User: What surface does this minibinder cover on its target, a DUF6908 domain-containing protein from Pirellulaceae?

Target sequence: MRSLNQKATKTFLKLVDGLDHVGANKKIDNAAGAFMPVCVEIIAEPSQFRNGCFVVAVTHYYESNGDLVTDPEVTFLVTAEKTVFPLTFEQGGVCYRVAAKIENGKIMFDKAAQRDLALFCNDWMANIAEQQDF

Starting binder: QEIDEDFIAFYAIFLRLFLRLRKAFRKALRRSGGKDSKSLRKEYRSATRQIYEAFERAYEEYRKKQ

Predicted starting complex, target first:
């Protein structure tokens, strides 16, 4: 499973700084609305992981017809050791990518899909850091 | 890392269902203007607990068959 690179991890950890429980969230807008704000929320603490692991959603939204639309939303597993792994991606409710596939009725880890999410998120975290002046 | 990739695959599929529920809840909360927030939060917490309990049971059954 591919983690974020060192630079992207550093940016991600700044995004989640101060969040410590399921439901904790914040909205980051350091550029006075010049760029999409970053919405960050701890959404789960799965019992099958070791203590100190969280699942975090990082989301850009835009508004369409009174509804918030993801552009994108990515979920991450964050370990107690502060290693960060992207798991899912959604854009506009129509594009969805996940680190899993189903072949012949069997659920399998999709290593290539998960790696591609990590590569995308490396670039995405760099863009956030630049836009939000991290 | 002590992370089981078979669990990750199973969890990632279930995470989509959870995210759809979370979005439905947030949409309902926005449309209510906060008037029903206690009732909506209670229903959301109950539904999420039931989904996670179902996920844990399903994953353990899946793992036993592997």
């Amino acid at each position: 499973m591919r983690s974020l690179n060192q630079k992207a991890t550093k940016t991600f950890l700044k995004l989640v700084d101060g969040l410590d429980h399921v439901g904790a969230n914040k909205k980051i807008d350091n550029a006075a609305g010049a760029f999409m704000p970053v919405c960050v929320e701890i959404i789960a603490e799965p019992s099958q992981f070791r203590n100190g692991c969280f699942v975090v959603a990082v989301t850009h939204y835009y508004e369409s017809n009174g509804d918030l639309v993801t552009d994108p939303e990515v979920t991450f597993l964050v370990t107690a050791e502060k290693t960060v792994f992207p798991l899912t991606f959604e854009q506009g409710g129509v594009c969805y990518r996940v680190a899993a596939k189903i072949e012949n009725g069997k659920i399998m880890f999709d290593k290539a899909a998960q790696r591609d999410l990590a590569l995308f998120c490396n670039d995405w975290m760099a863009n956030i850091a630049e836009q939000q002046d991290f | 890392q002590e992370i089981d990739e078979d669990f990750i695959a199973f969890y990632a599929i279930f995470l989509r269902l959870f995210l759809r529920l979370r979005k439905a809840f947030r949409k309902a909360l926005r449309r209510s203007g906060g008037k029903d927030s206690k009732s909506l939060r209670k229903e959301y917490r109950s539904a999420t607990r039931q989904i996670y309990e179902a996920f844990e049971r399903a994953y353990e059954e899946y793992r036993k068959k592997q």

Expert: It covers a face built mostly of strands. The binder's first helix lies across hydrophobic target residues such as V55, A100, I107 and F109, then reaches an acidic patch formed by target E41, E73 and E90. Its second helix runs past the target loop around S47. All structures and binding changes here come from computation, not measurement. Each candidate is compared with the baseline, the best design so far.

User: What do the binder edits A9V and L15I do together?

Expert: This candidate is predicted to bind far worse. In the first helix, position 9 trades target M108 for A100 and I107, while position 15 trades target V55 for I43. Both new side chains branch close to the backbone, which may fit poorly at these sites, but their effects cannot be separated.

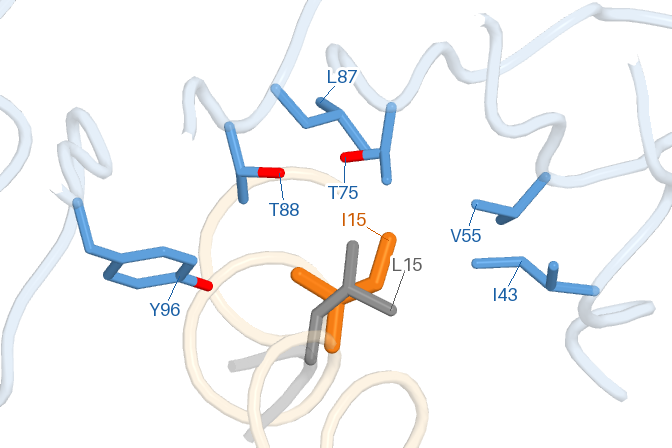
Binder L15I is shown near target I43, V55, T75 and T88, with the old side chain gray, the new one orange and target residues blue. In every panel, a dashed line is a polar contact in that particular model; only those that persist from model to model count as bonds in the text.

User: What about T48V?

Expert: Predicted binding is about the same, so the baseline stays. Neither threonine nor valine makes a lasting target contact from this second-helix position, which may be why replacing a hydroxyl with a methyl matters little.

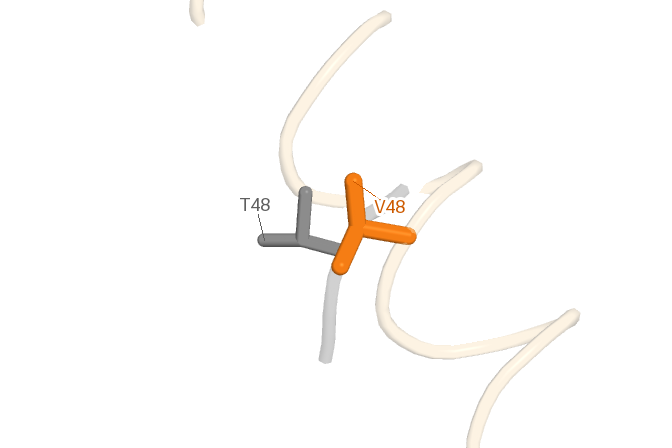
Binder T48V is shown with no target residue near enough to draw.

User: How does R16K with Y59K fare?

Expert: It is a far poorer predicted binder. In the baseline, binder R16 rests against target Y96, while binder Y59 has no stable target partner. The candidate cannot be placed reliably on the target, so its contacts are unknown and neither edit can be singled out.

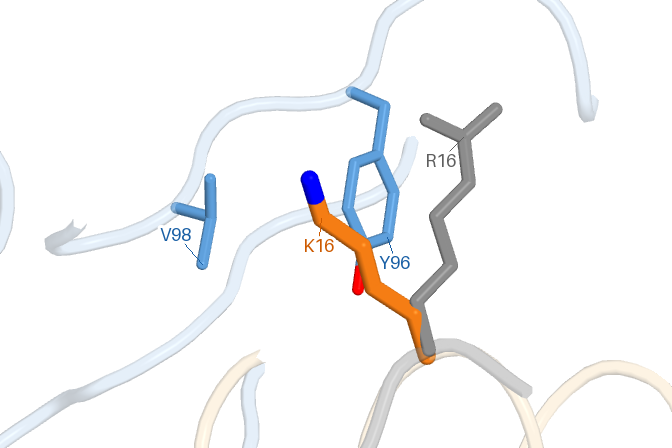
Binder R16K is overlaid on the earlier design's pose, beside target Y96 and V98.

User: And F7M with R26A?

Expert: The pair is expected to reduce affinity sharply. Baseline F7 sits against target Q48 and F49, and binder R26 forms a salt bridge with target E41. Removing an aromatic ring and a charge may loosen widely separated parts of the first helix, though the new pose is too uncertain to confirm that.

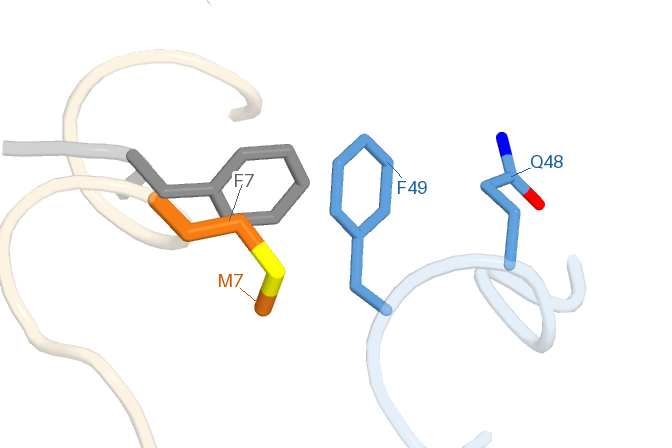
Binder F7M appears beside target Q48 and F49.

User: What happens with A12V?

Expert: This candidate is predicted to bind better. Alanine at this first-helix position only grazes target L87, T88 and V98, whereas valine settles against them and reaches target A100. Its extra methyl groups probably fill spare room over these largely hydrophobic strand residues. A12V is carried into the baseline.

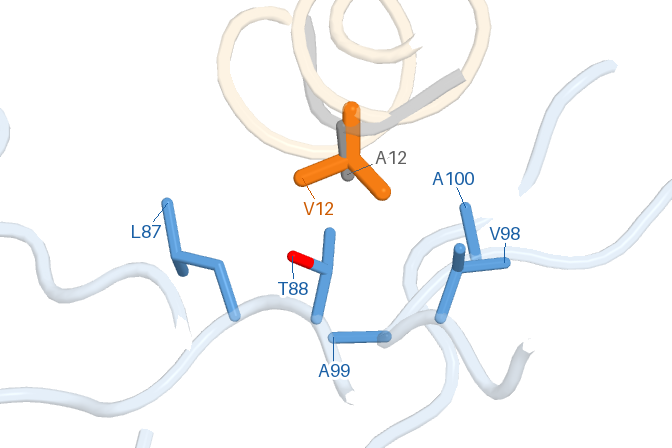
Binder A12V is shown among target L87, T88, V98, A99 and A100.

User: How do R49Y and Y62T compare with that baseline?

Expert: They make a poorer predicted binder. In the second helix, Y62 lies against target I107 and hydrogen-bonds to its backbone, and threonine does neither. Binder R49 only brushes target E45, S47 and Q48, and tyrosine finds no lasting partner there. Losing the hold on target I107 is a plausible cause, but the edits come together and the pose also moves.

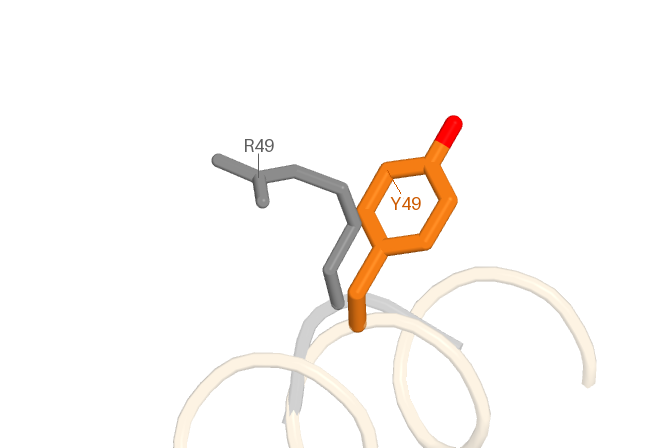
Binder R49Y is shown with the old binder overlaid on the new pose and no target residue close enough to draw.

User: What does R16G do?

Expert: It is expected to reduce affinity. Glycine gives up arginine's contact with target Y96, and binder V12 loses target T88. Glycine also tends to destabilize helices, so the cost could come from lost packing, a floppier first helix or both.

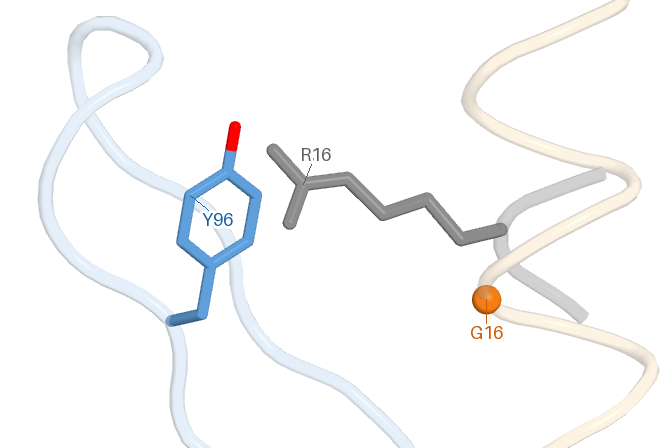
Binder R16G appears next to target Y96.

User: And Y52L?

Expert: The candidate is predicted to bind worse. From the second helix, Y52 leans on target Q48 and F49 and hydrogen-bonds to the backbone of target Q48 and R50. Leucine keeps none of this, suggesting that the loop suits a long aromatic side chain with a polar tip.

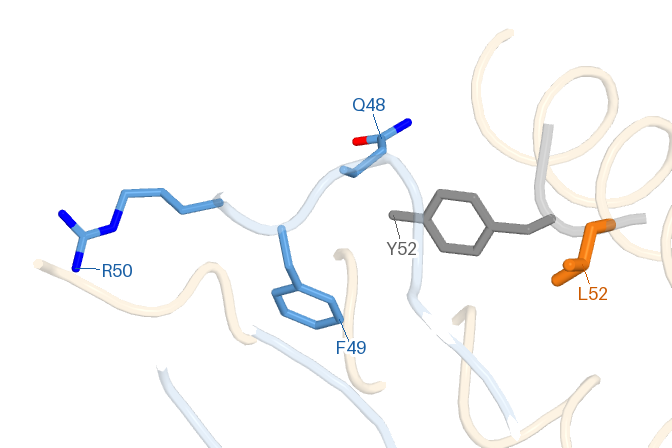
Binder Y52L is shown beside target Q48, F49 and R50.

User: What comes of Q1Y plus R22L?

Expert: The result is a much poorer predicted binder. Binder R22 forms salt bridges with target E41 and E73, while leucine merely skims target I43. At the binder's N-terminus, tyrosine gains only a faint touch on target E81, and the overall pose shifts. Removing a positive charge from the acidic patch probably hurts, though Q1Y may contribute.

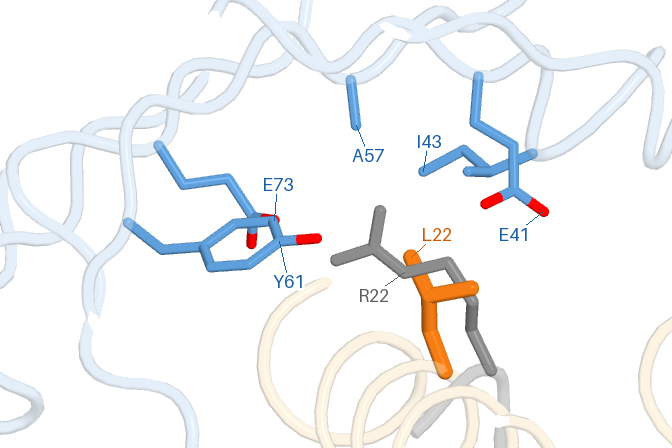
Binder R22L is shown with target E41, I43, A57, Y61 and E73.

User: What about R22K with K23R?

Expert: Together they are expected to enhance affinity. Binder K22 keeps the salt bridge to target E73 and still touches target E41, though without bridging to it. Binder K23 pairs with target E73 and E90 in the starting design but has no steady partner in the baseline, and arginine restores those bridges. Its broad charged tip may span the acids more readily, but neither edit is isolated. Both join A12V in the baseline.

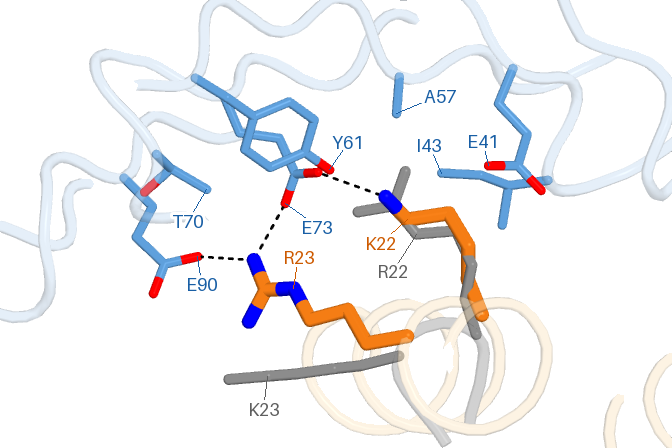
Binder R22K and K23R are shown near target E41, I43, E73 and E90.

User: How does a candidate with F10I and Y52E do?

Expert: It is predicted to bind worse. Binder F10 rests on target I107, which isoleucine hardly reaches. Glutamate at position 52 loses tyrosine's contacts with target Q48, F49 and R50, and the binder shifts. Either missing ring could account for the decline.

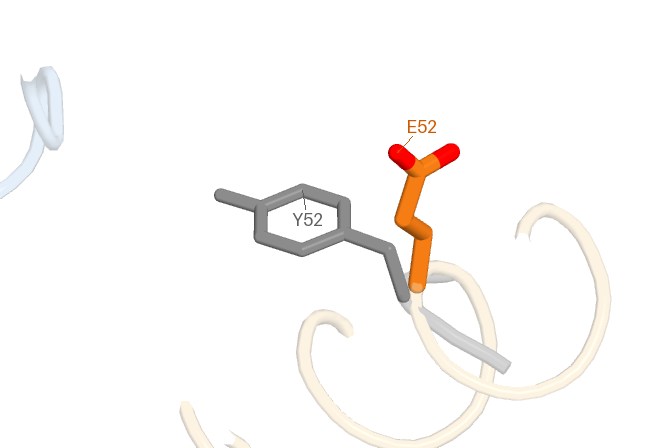
Binder Y52E is shown with the old binder superimposed on the new pose and no target residue within drawing range.

User: And Q1M with R41K?

Expert: A large reduction in affinity is expected. Binder Q1 lightly touches target N51 and E81, whereas methionine lies against target R50, C53 and T79. Position 41 loses a glancing contact with target G23. Meanwhile, target R50 loses its salt bridge with binder D4 and its contact with binder F7. Methionine may be disturbing that arrangement, although R41K cannot be excluded.

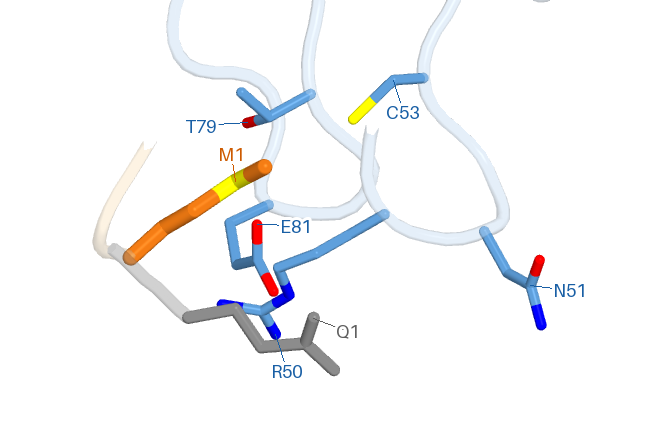
Binder Q1M appears among target R50, N51, C53, T79 and E81.

User: What does Q1S do alone?

Expert: It gives a far poorer predicted binder. Serine loses glutamine's faint contacts, and the bridge from binder D4 to target R50 disappears again. Yet other interactions form, including a salt bridge from binder K27 to target D67. Glutamine may help position the N-terminal loop, but the contacts do not explain so large a change.

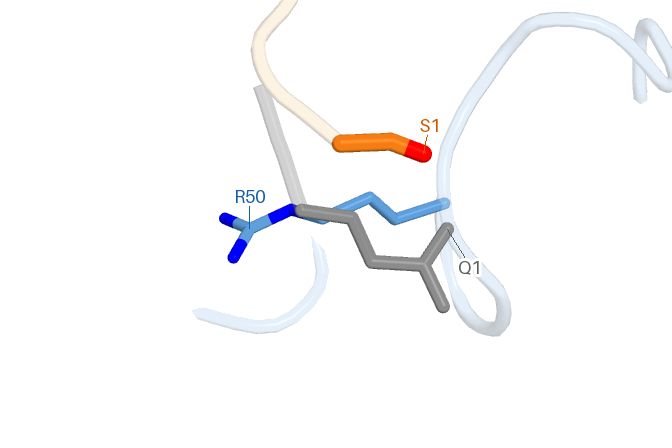
Binder Q1S is shown near target R50, with the old binder overlaid on the new pose.

User: What happens with K22M and E56K?

Expert: This candidate is predicted to bind much worse. In the baseline, binder K22 pairs with target E73, and binder E56 with target R50. Methionine removes a charge, and lysine at position 56 could repel the target's arginine. That remains an inference, since no dependable pose emerges.

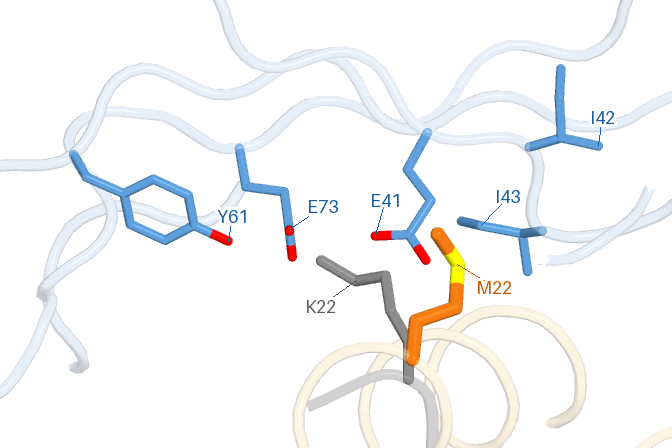
Binder K22M is overlaid on the earlier design's pose, near target E41, I43, Y61 and E73.

User: How about I3K with V12T?

Expert: These edits are expected to reduce affinity. In the binder's N-terminal loop, I3 nestles against target M1, L77 and T79, while lysine holds none of them. Threonine at position 12 keeps target L87 and A100 but loses V98. Both edits put polar groups on largely nonpolar surface, a likely cost that cannot be divided between them.

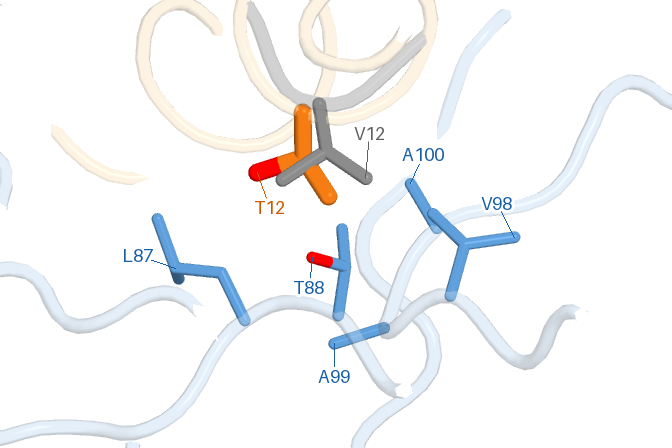
Binder V12T is shown among target L87, T88, V98, A99 and A100.

User: And Y52E by itself?

Expert: It is a poorer predicted binder. Glutamate touches target P46 and hydrogen-bonds to the backbone of target S47, replacing tyrosine's contacts with target Q48, F49 and R50. Binder D4 and F7 also lose target R50. Since leucine falls short too, the loop seems to prefer tyrosine's combination of ring and hydroxyl.

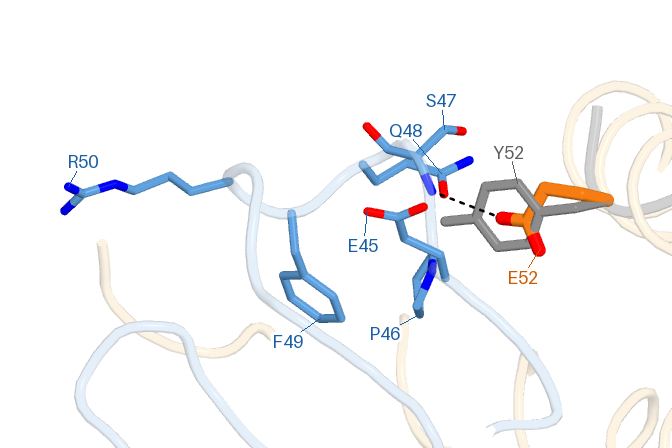
Binder Y52E appears beside target residues E45 through R50.

User: Which design is best overall, and what does this target want from a binder?

Expert: The design carrying A12V, R22K and K23R is best. It is predicted to bind far better than the start, and its interface is modelled with confidence.

Final sequence: QEIDEDFIAFYVIFLRLFLRLKRAFRKALRRSGGKDSKSLRKEYRSATRQIYEAFERAYEEYRKKQ

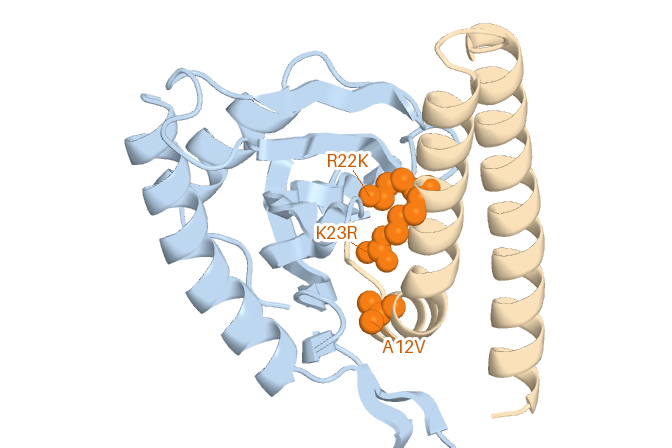
The whole final complex is shown with the target pale blue, the binder pale orange and the side chains changed by A12V, R22K and K23R as orange spheres.

The predictions favor a hydrophobic first-helix face over the target's strands, with valine at binder position 12 against target L87, V98 and A100. Farther along, they favor R16 against target Y96, and positive side chains at the acidic patch, particularly binder K22 with R23. On the second helix, they favor tyrosine at position 52 against the target loop, whose R50 pairs with binder D4, E56 and E60. Glutamine is preferred at binder position 1, for unclear reasons. Binder I3, F7, A9, F10, L15, R26 and Y62 also carry the interface, though the case for keeping them rests on their contacts and on paired edits.

The predictions argue against glycine at binder position 16, leucine or glutamate at 52, and serine at 1. Less directly, they discourage polar side chains at binder positions 3 and 12, and removing or reversing the charges that face target E41, E73 and R50.